# Reshaping a minibinder against an acyl carrier protein

The surface covered by the binder, on an acyl carrier protein from Symmachiella, was a hydrophobic patch bordered by charged residues, many of them acidic. The binder was a 92-residue helical miniprotein.

Target: MTREEIYVEMQQALMDVLGLDADEVEPSSRFFHDLQGESIDLLDLSFQCQKKFGIDLKFQNLTTTGFLDTDDAGNLTAASAQRFQTAYPFLDIDQLRSDPSAEGIKNMLTVDALVSMVEHALTAVSAK

Starting binder: MEEEIEELIEEILELIYEIFYYRREIRRELKERGEEYESNFGLEDKLDELSAFYDYLFDGDEAGFDEEEMKEILESLRETLEDELEELKEEQ

Backbone model:
């Protein structure tokens, strides 16, 4: 699938899950802040994307604090930074370092980011 | 025992799909009537359990539960989801 085809499918999924019109979904729209999504909606989206794309996505893991480890000063650990970069090489790790929390991840979670996650997962399956 | 666990997984998945279907339909109906959608409408209190189940589906049992423990966990989840589905149907 092309990135544009993935975007169209993601837009439809978001419209279904969140009850949105097509013009309410833009690439820069943030799932939680702009589209008023909730964690349960992100899980619904995960099940839909598995069905639509046949890939194992774990969108809900992005908002759990167990995914990110910080030191006593609140800085992202090197191990967590490496895990994040390996899993999400298309996201800006420096942005996460400035706010290494679930809220920081929510600020990064745009429609464009969701499309990139799907695109990345599909490319990994194809490369086998 | 593996067969029982596989059947529980399939039943739980069917319940999840039905619950999300009803949740979206209720949200749509309330929007058409101009009524507020309440954030705890549906499964918000069960998010942790559902997220753990999703992880289990794709990663398997990384915690190392034995088969009886896993069956008890899945049976408890099924009961919770059956109760939630009935509540959603009553709200239609």
């Amino acid at each position: 699938m092309t990135r544009e085809e993935i975007y169209v499918e993601m837009q439809q999924a978001l419209m279904d899950v969140l009850g949105l019109d097509a013009d309410e979904v833009e690439p820069s729209s943030r799932f939680f802040h702009d589209l008023q999504g909730e964690s349960i909606d992100l899980l619904d989206l995960s099940f839909q994307c598995q069905k639509k794309f046949g890939i194992d996505l774990k969108f809900q893991n992005l908002t759990t604090t167990g995914f990110l480890d910080t030191d006593d000063a609140g800085n992202l650990t090197a191990a967590s930074a490496q895990r994040f970069q390996t899993a999400y090489p298309f996201l800006d790790i420096d942005q996460l370092r400035s706010d290494p929390s679930a809220e920081g991840i929510k600020n990064m979670l745009t429609v464009d980011a969701l499309v990139s996650m799907v695109e990345h997962a599909l490319t990994a399956v194809s490369a086998k | 025992m593996e067969e029982e666990i596989e059947e529980l997984i399939e039943e739980i998945l069917e319940l999840i799909y039905e619950i999300f279907y009803y949740r979206r339909e209720i949200r749509r109906e309330l929007k058409e009537r101009g009524e507020e959608y309440e954030s705890n409408f549906g499964l918000e209190d069960k998010l942790d359990e559902l997220s753990a189940f999703y992880d289990y589906l794709f990663d398997g049992d990384e915690a190392g539960f034995d088969e009886e423990e896993m069956k008890e966990i899945l049976e408890s989840l099924r009961e919770t989801l059956e109760d939630e589905l009935e509540e959603l149907k009553e709200e239609q």

The binder's first two helices lay across target I40, L43 and F47. Arginines on helix 1 faced target E38, D41 and D44, while the end of helix 2 approached target D56 and K58.

All structures and binding outcomes here were predicted by computer, not measured. Each mutant was built on and compared with the template, the best design so far. Every replacement was in the binder.

## 1. R24L + F58K

R24L + F58K ranked far lower than the template. On helix 1, R24 had touched target V17 and formed a salt bridge with D44; on helix 2, F58 had rested against target Q50 and D56. The mutant could not be placed reliably, so its contacts were unknown. Branched, nonpolar leucine may have fitted poorly beside an aspartate, but either replacement could have been responsible.

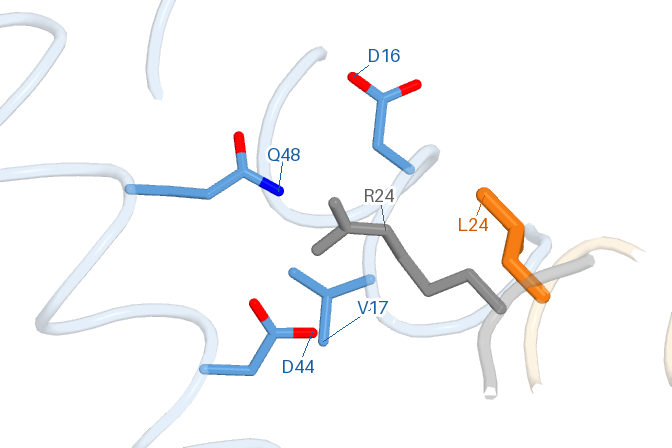
R24L is overlaid on the template's pose near target V17 and D44, with the old side chain gray, the new one orange and target residues blue. The close-ups each come from a single predicted structure, whose polar contacts are dashed; the text counts only contacts that most of the models share.

## 2. L13Q + R27K + F58N

L13Q + R27K + F58N was predicted to be neutral. On helix 1, Q13 gave up leucine's contact with target F47. K27 kept the salt bridge to target D41, although it lost arginine's hydrogen bond to the V17 backbone and contact with L18. N58 stayed against target D56 and hydrogen-bonded to Q50. Apparently neither L13 nor the ring at 58 was essential. The template was retained.

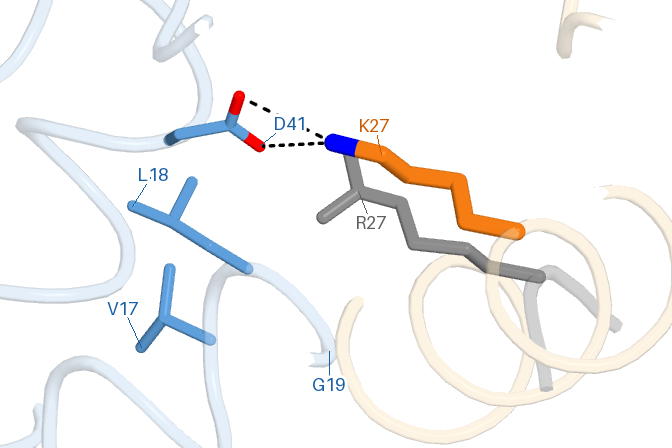
R27K is shown with target V17, L18 and D41.

## 3. R23V + R27H + D55Y

R23V + R27H + D55Y was expected to hurt binding. Binder R23 had paired with target E38 and D41, and R27 with D41. Neither valine nor histidine kept a lasting contact, and helix 2's Y55, replacing a marginally engaged aspartate, found none either. Removing positive charge opposite an acidic patch was the likeliest cause.

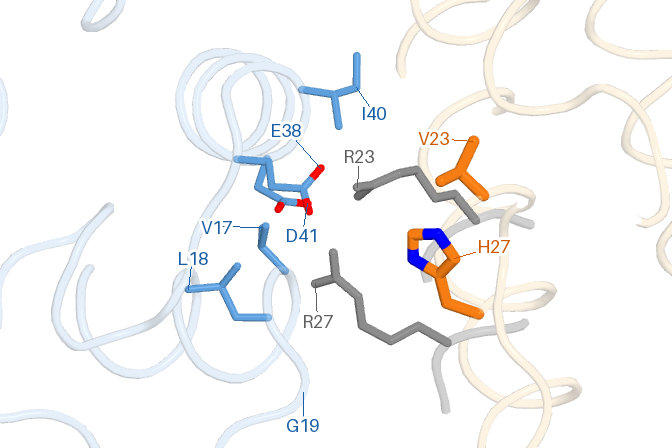
R23V and R27H are shown with target V17, L18, E38 and D41.

## 4. F20M + L50V

By the model, F20M + L50V was much less likely to bind. F20 had sat centrally on helix 1, touching target I40, L43, D44 and F47, while helix 2's L50 also met target L43. No dependable pose emerged. A flexible methionine and a shorter valine probably filled this hydrophobic center less well, though their effects could not be separated.

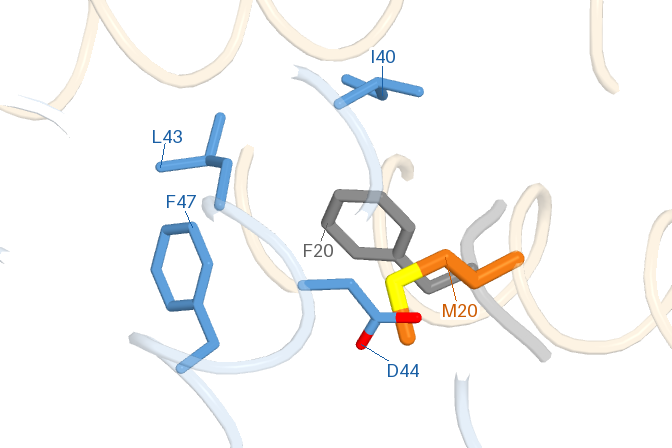
F20M is overlaid on the template's pose among target I40, L43, D44 and F47.

## 5. R23H + F58A

R23H + F58A ranked lower. H23 leaned on target I40 in place of arginine's salt bridges to E38 and D41, and A58 no longer reached target Q50 or D56. The binder shifted, and its K31 lost a hydrogen bond to the target's G19 backbone. Histidine, short and mostly uncharged, seemed a poor stand-in for arginine, although the smaller residue at 58 may also have mattered.

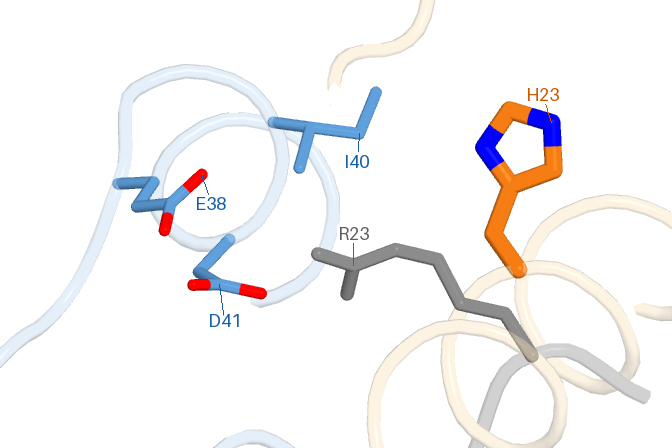
R23H is shown with target E38, I40 and D41.

## 6. R24Y + R27K + D55E

R24Y + R27K + D55E was predicted to be strongly deleterious, and the model settled on no clear binding arrangement. R27K had been tolerated in mutant 2, so suspicion fell on the others. Tyrosine put a bulky, uncharged ring where R24 had met target V17 and D44, while glutamate lengthened a side chain that had only grazed target K58, Q60 and N61.

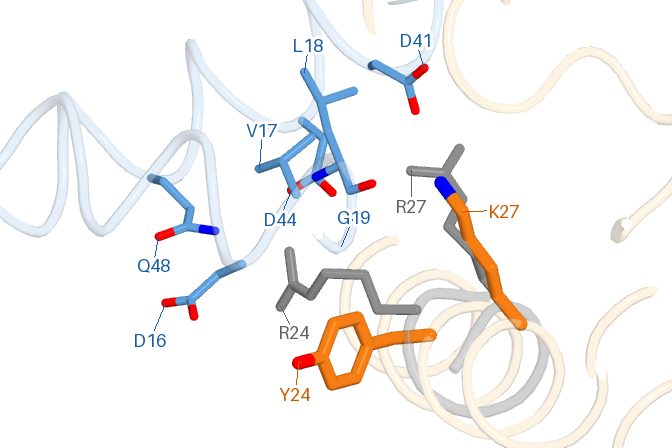
R24Y and R27K are overlaid on the template's pose near target V17, L18, D41 and D44.

## 7. R27I + S51N

R27I + S51N was expected to weaken binding. Isoleucine kept none of R27's contacts with target V17, L18 and D41. On helix 2, N51 touched target K58, where serine had brushed L43 and Q60. The binder moved, its Y17 leaving target F47 for K51. Position 27 appeared to need reach and polarity that isoleucine lacked.

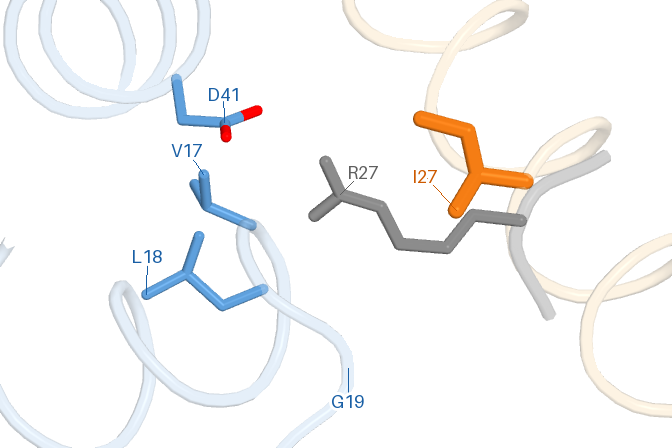
R27I is shown with target V17, L18 and D41.

## 8. R24H + K31S

R24H + K31S ranked far lower. It replaced helix 1 side chains that had engaged target V17 and D44 (R24) and the G19 backbone (K31), and the resulting pose was too uncertain to interpret. Like leucine and tyrosine, histidine may have been awkwardly bulky at 24, but serine's short reach offered another explanation.

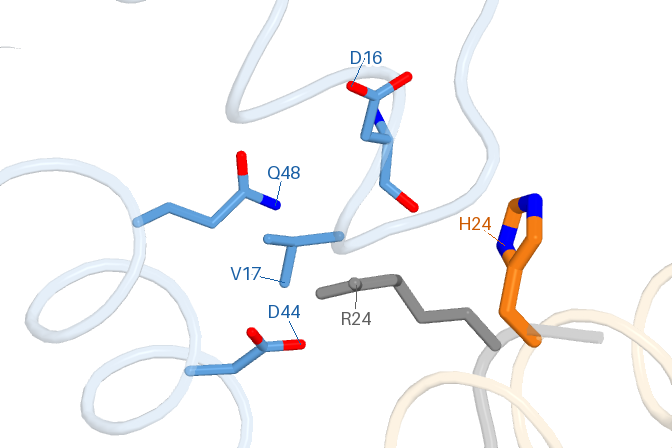
R24H is overlaid on the template's pose near target D16, V17 and D44.

## 9. E38P + L47M + F58M

E38P + L47M + F58M was predicted to be highly beneficial and became the template. On helix 2, M47 kept leucine's contacts with target S39 and I40, while M58 retained only target D56. In the loop after helix 1, position 38 made no steady target contact before or after.

Nearby, however, binder N40 gained a backbone hydrogen bond to target E38, and binder E44 traded an unfavorable approach to that glutamate for a hydrogen bond to target S39. Binder R23 also gained contact with target I40. Proline may have stiffened the loop and removed repulsive charge, but no replacement could be credited alone.

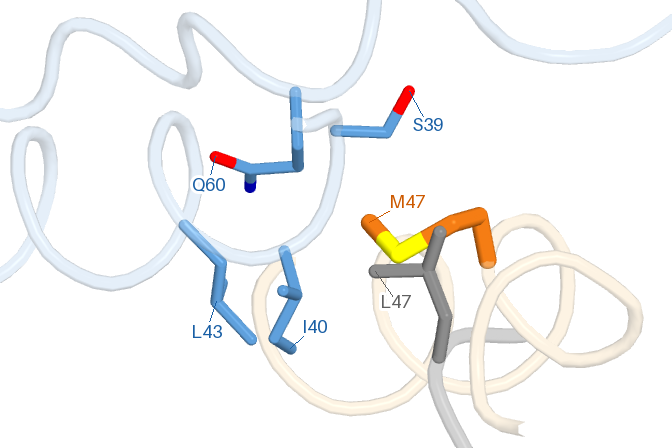
L47M is shown with target S39, I40, L43 and Q60.

## 10. R23M + D55E

R23M + D55E was expected to hurt considerably. M23 still touched target I40 but could not form salt bridges with E38 and D41. In this template D55 paired with target K58, a contact the longer glutamate lost despite its identical charge. The binder also shifted. Hydrophobic contact at 23 seemed insufficient, and side-chain length may have mattered at 55.

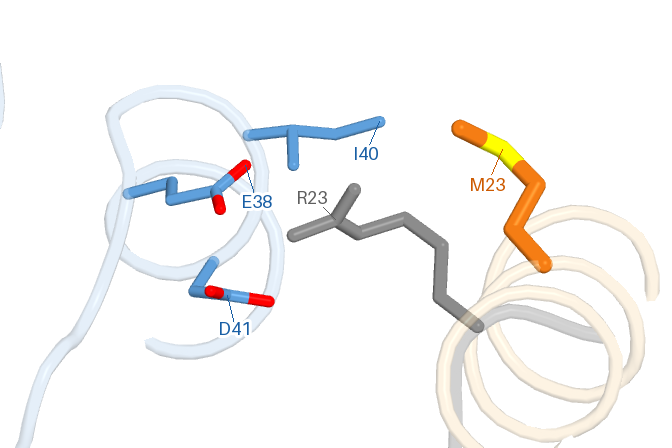
R23M is shown with target E38, I40 and D41.

## 11. R27M + E36M + E44Y

The model judged R27M + E36M + E44Y less likely to bind. M27 lost arginine's hold on target V17, L18, Q36 and D41, while loop position 36 remained unengaged. On helix 2, Y44 exchanged the hydrogen bond to target S39 for one to E38 and leaned on I40. The pose changed, and binder R23 and N40 both released target E38. Tyrosine's new contacts apparently did not offset these losses.

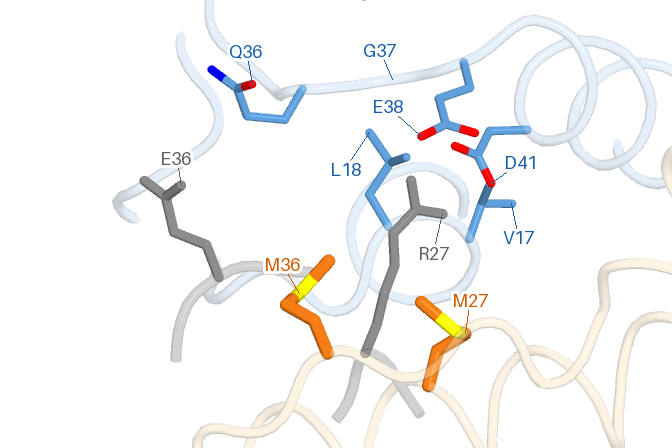
R27M and E36M are shown with target V17, L18, Q36, E38 and D41.

## 12. L13Y + N40V + Y54E

L13Y + N40V + Y54E ranked far below the template. Y13 still met target F47, but V40 lost the loop's backbone hydrogen bond to target E38. On helix 2, Y54 had spanned target L43, S46, F47, K58 and Q60 and hydrogen-bonded to D56. In the shifted complex, glutamate offered only a salt bridge to K58, probably poor compensation for the ring's broad coverage.

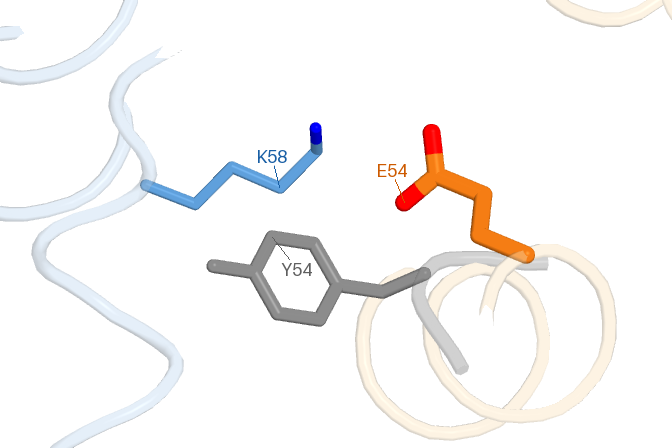
Y54E is shown beside target K58, with the old binder overlaid on the new pose.

## 13. R27E + E36N + M58N

R27E + E36N + M58N was predicted to be severely deleterious, leaving no trustworthy pose. Binder E36 had made no lasting contact, and asparagine at 58, beside target D56, had been tolerated in mutant 2. That pointed toward the charge reversal at 27, which would set a carboxylate against target D41.

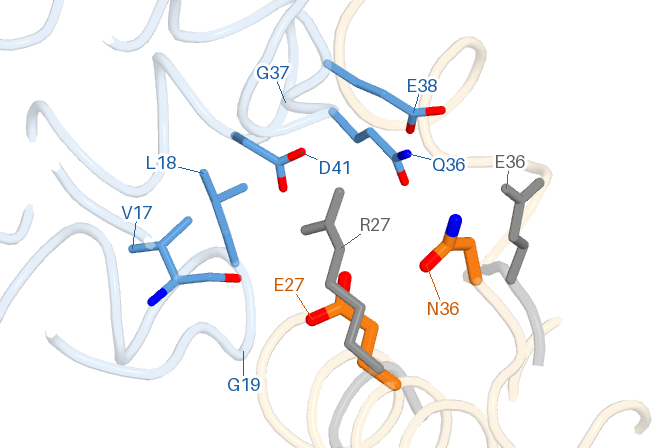
R27E and E36N are overlaid on the template's pose near target L18, Q36, E38 and D41.

## 14. K31R + D59G

K31R + D59G was much less likely to bind, by the model. R31 preserved lysine's salt bridge to target E24 and added a hydrogen bond to the G19 backbone. G59 escaped repulsion from target D56 but lost the salt bridge to K58. Binder D48 and S51 also lost hydrogen bonds to target T65 and N61, respectively. Glycine may have loosened helix 2, since the contacts at 31 did not explain the drop.

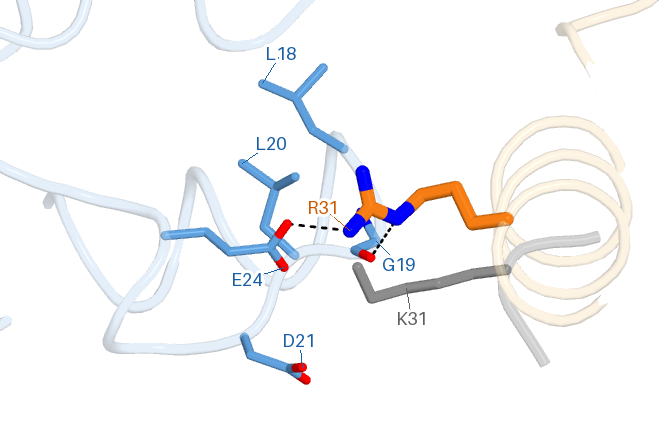
K31R is shown with target G19, D21 and E24.

## 15. R24P + N40S + E86A

R24P + N40S + E86A ranked higher and was carried forward. P24 only skimmed target residues D16 through G19 and gave up the D44 salt bridge. S40 kept the backbone hydrogen bond to target E38 and added a side-chain one. Position 86, on helix 3, stayed clear of the target.

Binder R27 lost its bonds to target D41 and V17 but gained hydrogen bonds to the L18 and L35 backbones, and binder R28 reached target G19. Compact proline may have let helix 1 resettle where bulkier replacements could not, though S40 may have supplied the gain. R24's charge was evidently dispensable in this setting.

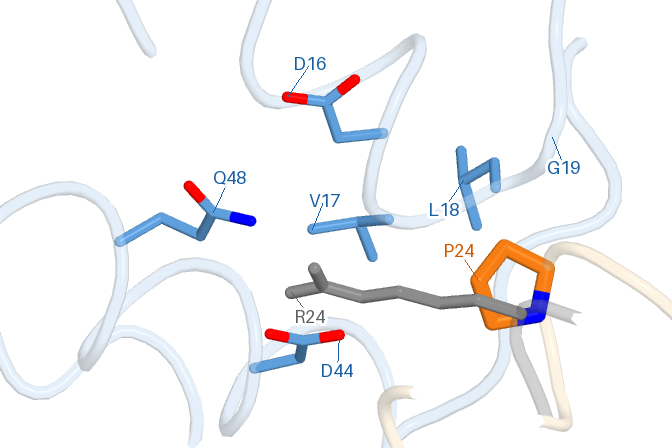
R24P is shown with target D16, V17, L18, G19 and D44.

## 16. Y37F + S39P

Y37F + S39P was expected to help and became the template. Both loop positions only grazed target E38, before and after. Binder R27 regained its salt bridge to target D41 while releasing the L35 backbone. Direct contacts explained little; a more rigid loop may have positioned its neighbors better.

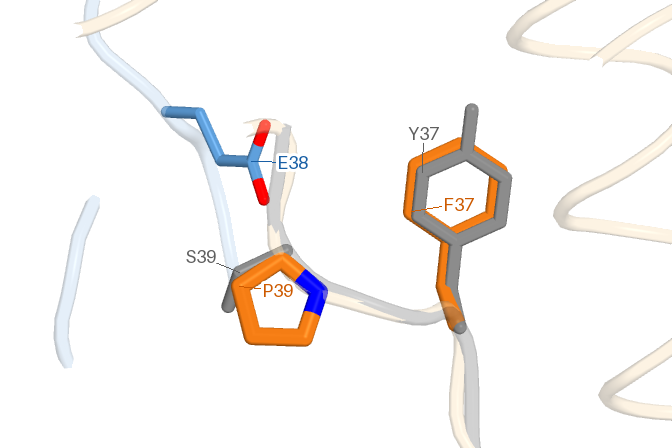
Y37F and S39P are shown with target E38.

## What the predictions favored

Mutant 16 was the best overall, ranking far above the start with a confidently modelled interface. It carried R24P + Y37F + E38P + S39P + N40S + L47M + F58M + E86A.

Final binder: MEEEIEELIEEILELIYEIFYYRPEIRRELKERGEEFPPSFGLEDKMDELSAFYDYLMDGDEAGFDEEEMKEILESLRETLEDELAELKEEQ

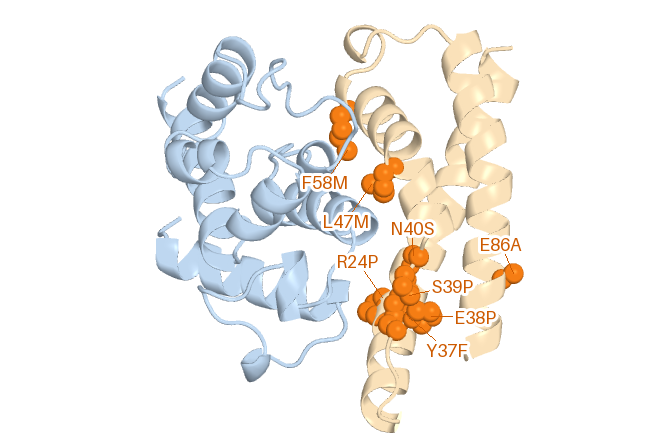
The final complex is shown with the target pale blue, the binder pale orange and side chains that differ from the start as orange spheres.

Because replacements came in groups, each preference remained an inference. The predictions favored binder aromatics F20 and Y54 over target I40, L43 and F47, supported by hydrophobic residues at 47 and 50. Opposite target E38 and D41, they favored long, positive side chains: arginine at 23, and arginine or possibly lysine at 27. Binder D55 and D59 suited target K58, while binder S40, E44, D48 and S51 supplied hydrogen bonds around the rim. Prolines in the connecting loop accompanied gains, and binder positions 13 and 58 tolerated some variation.

The changes to avoid, by these predictions, were removing positive charge at binder 23 or 27, replacing the central aromatics, lengthening D55, and placing glycine at 59. At 24, leucine, tyrosine and histidine all accompanied large predicted losses, whereas arginine and proline were accommodated.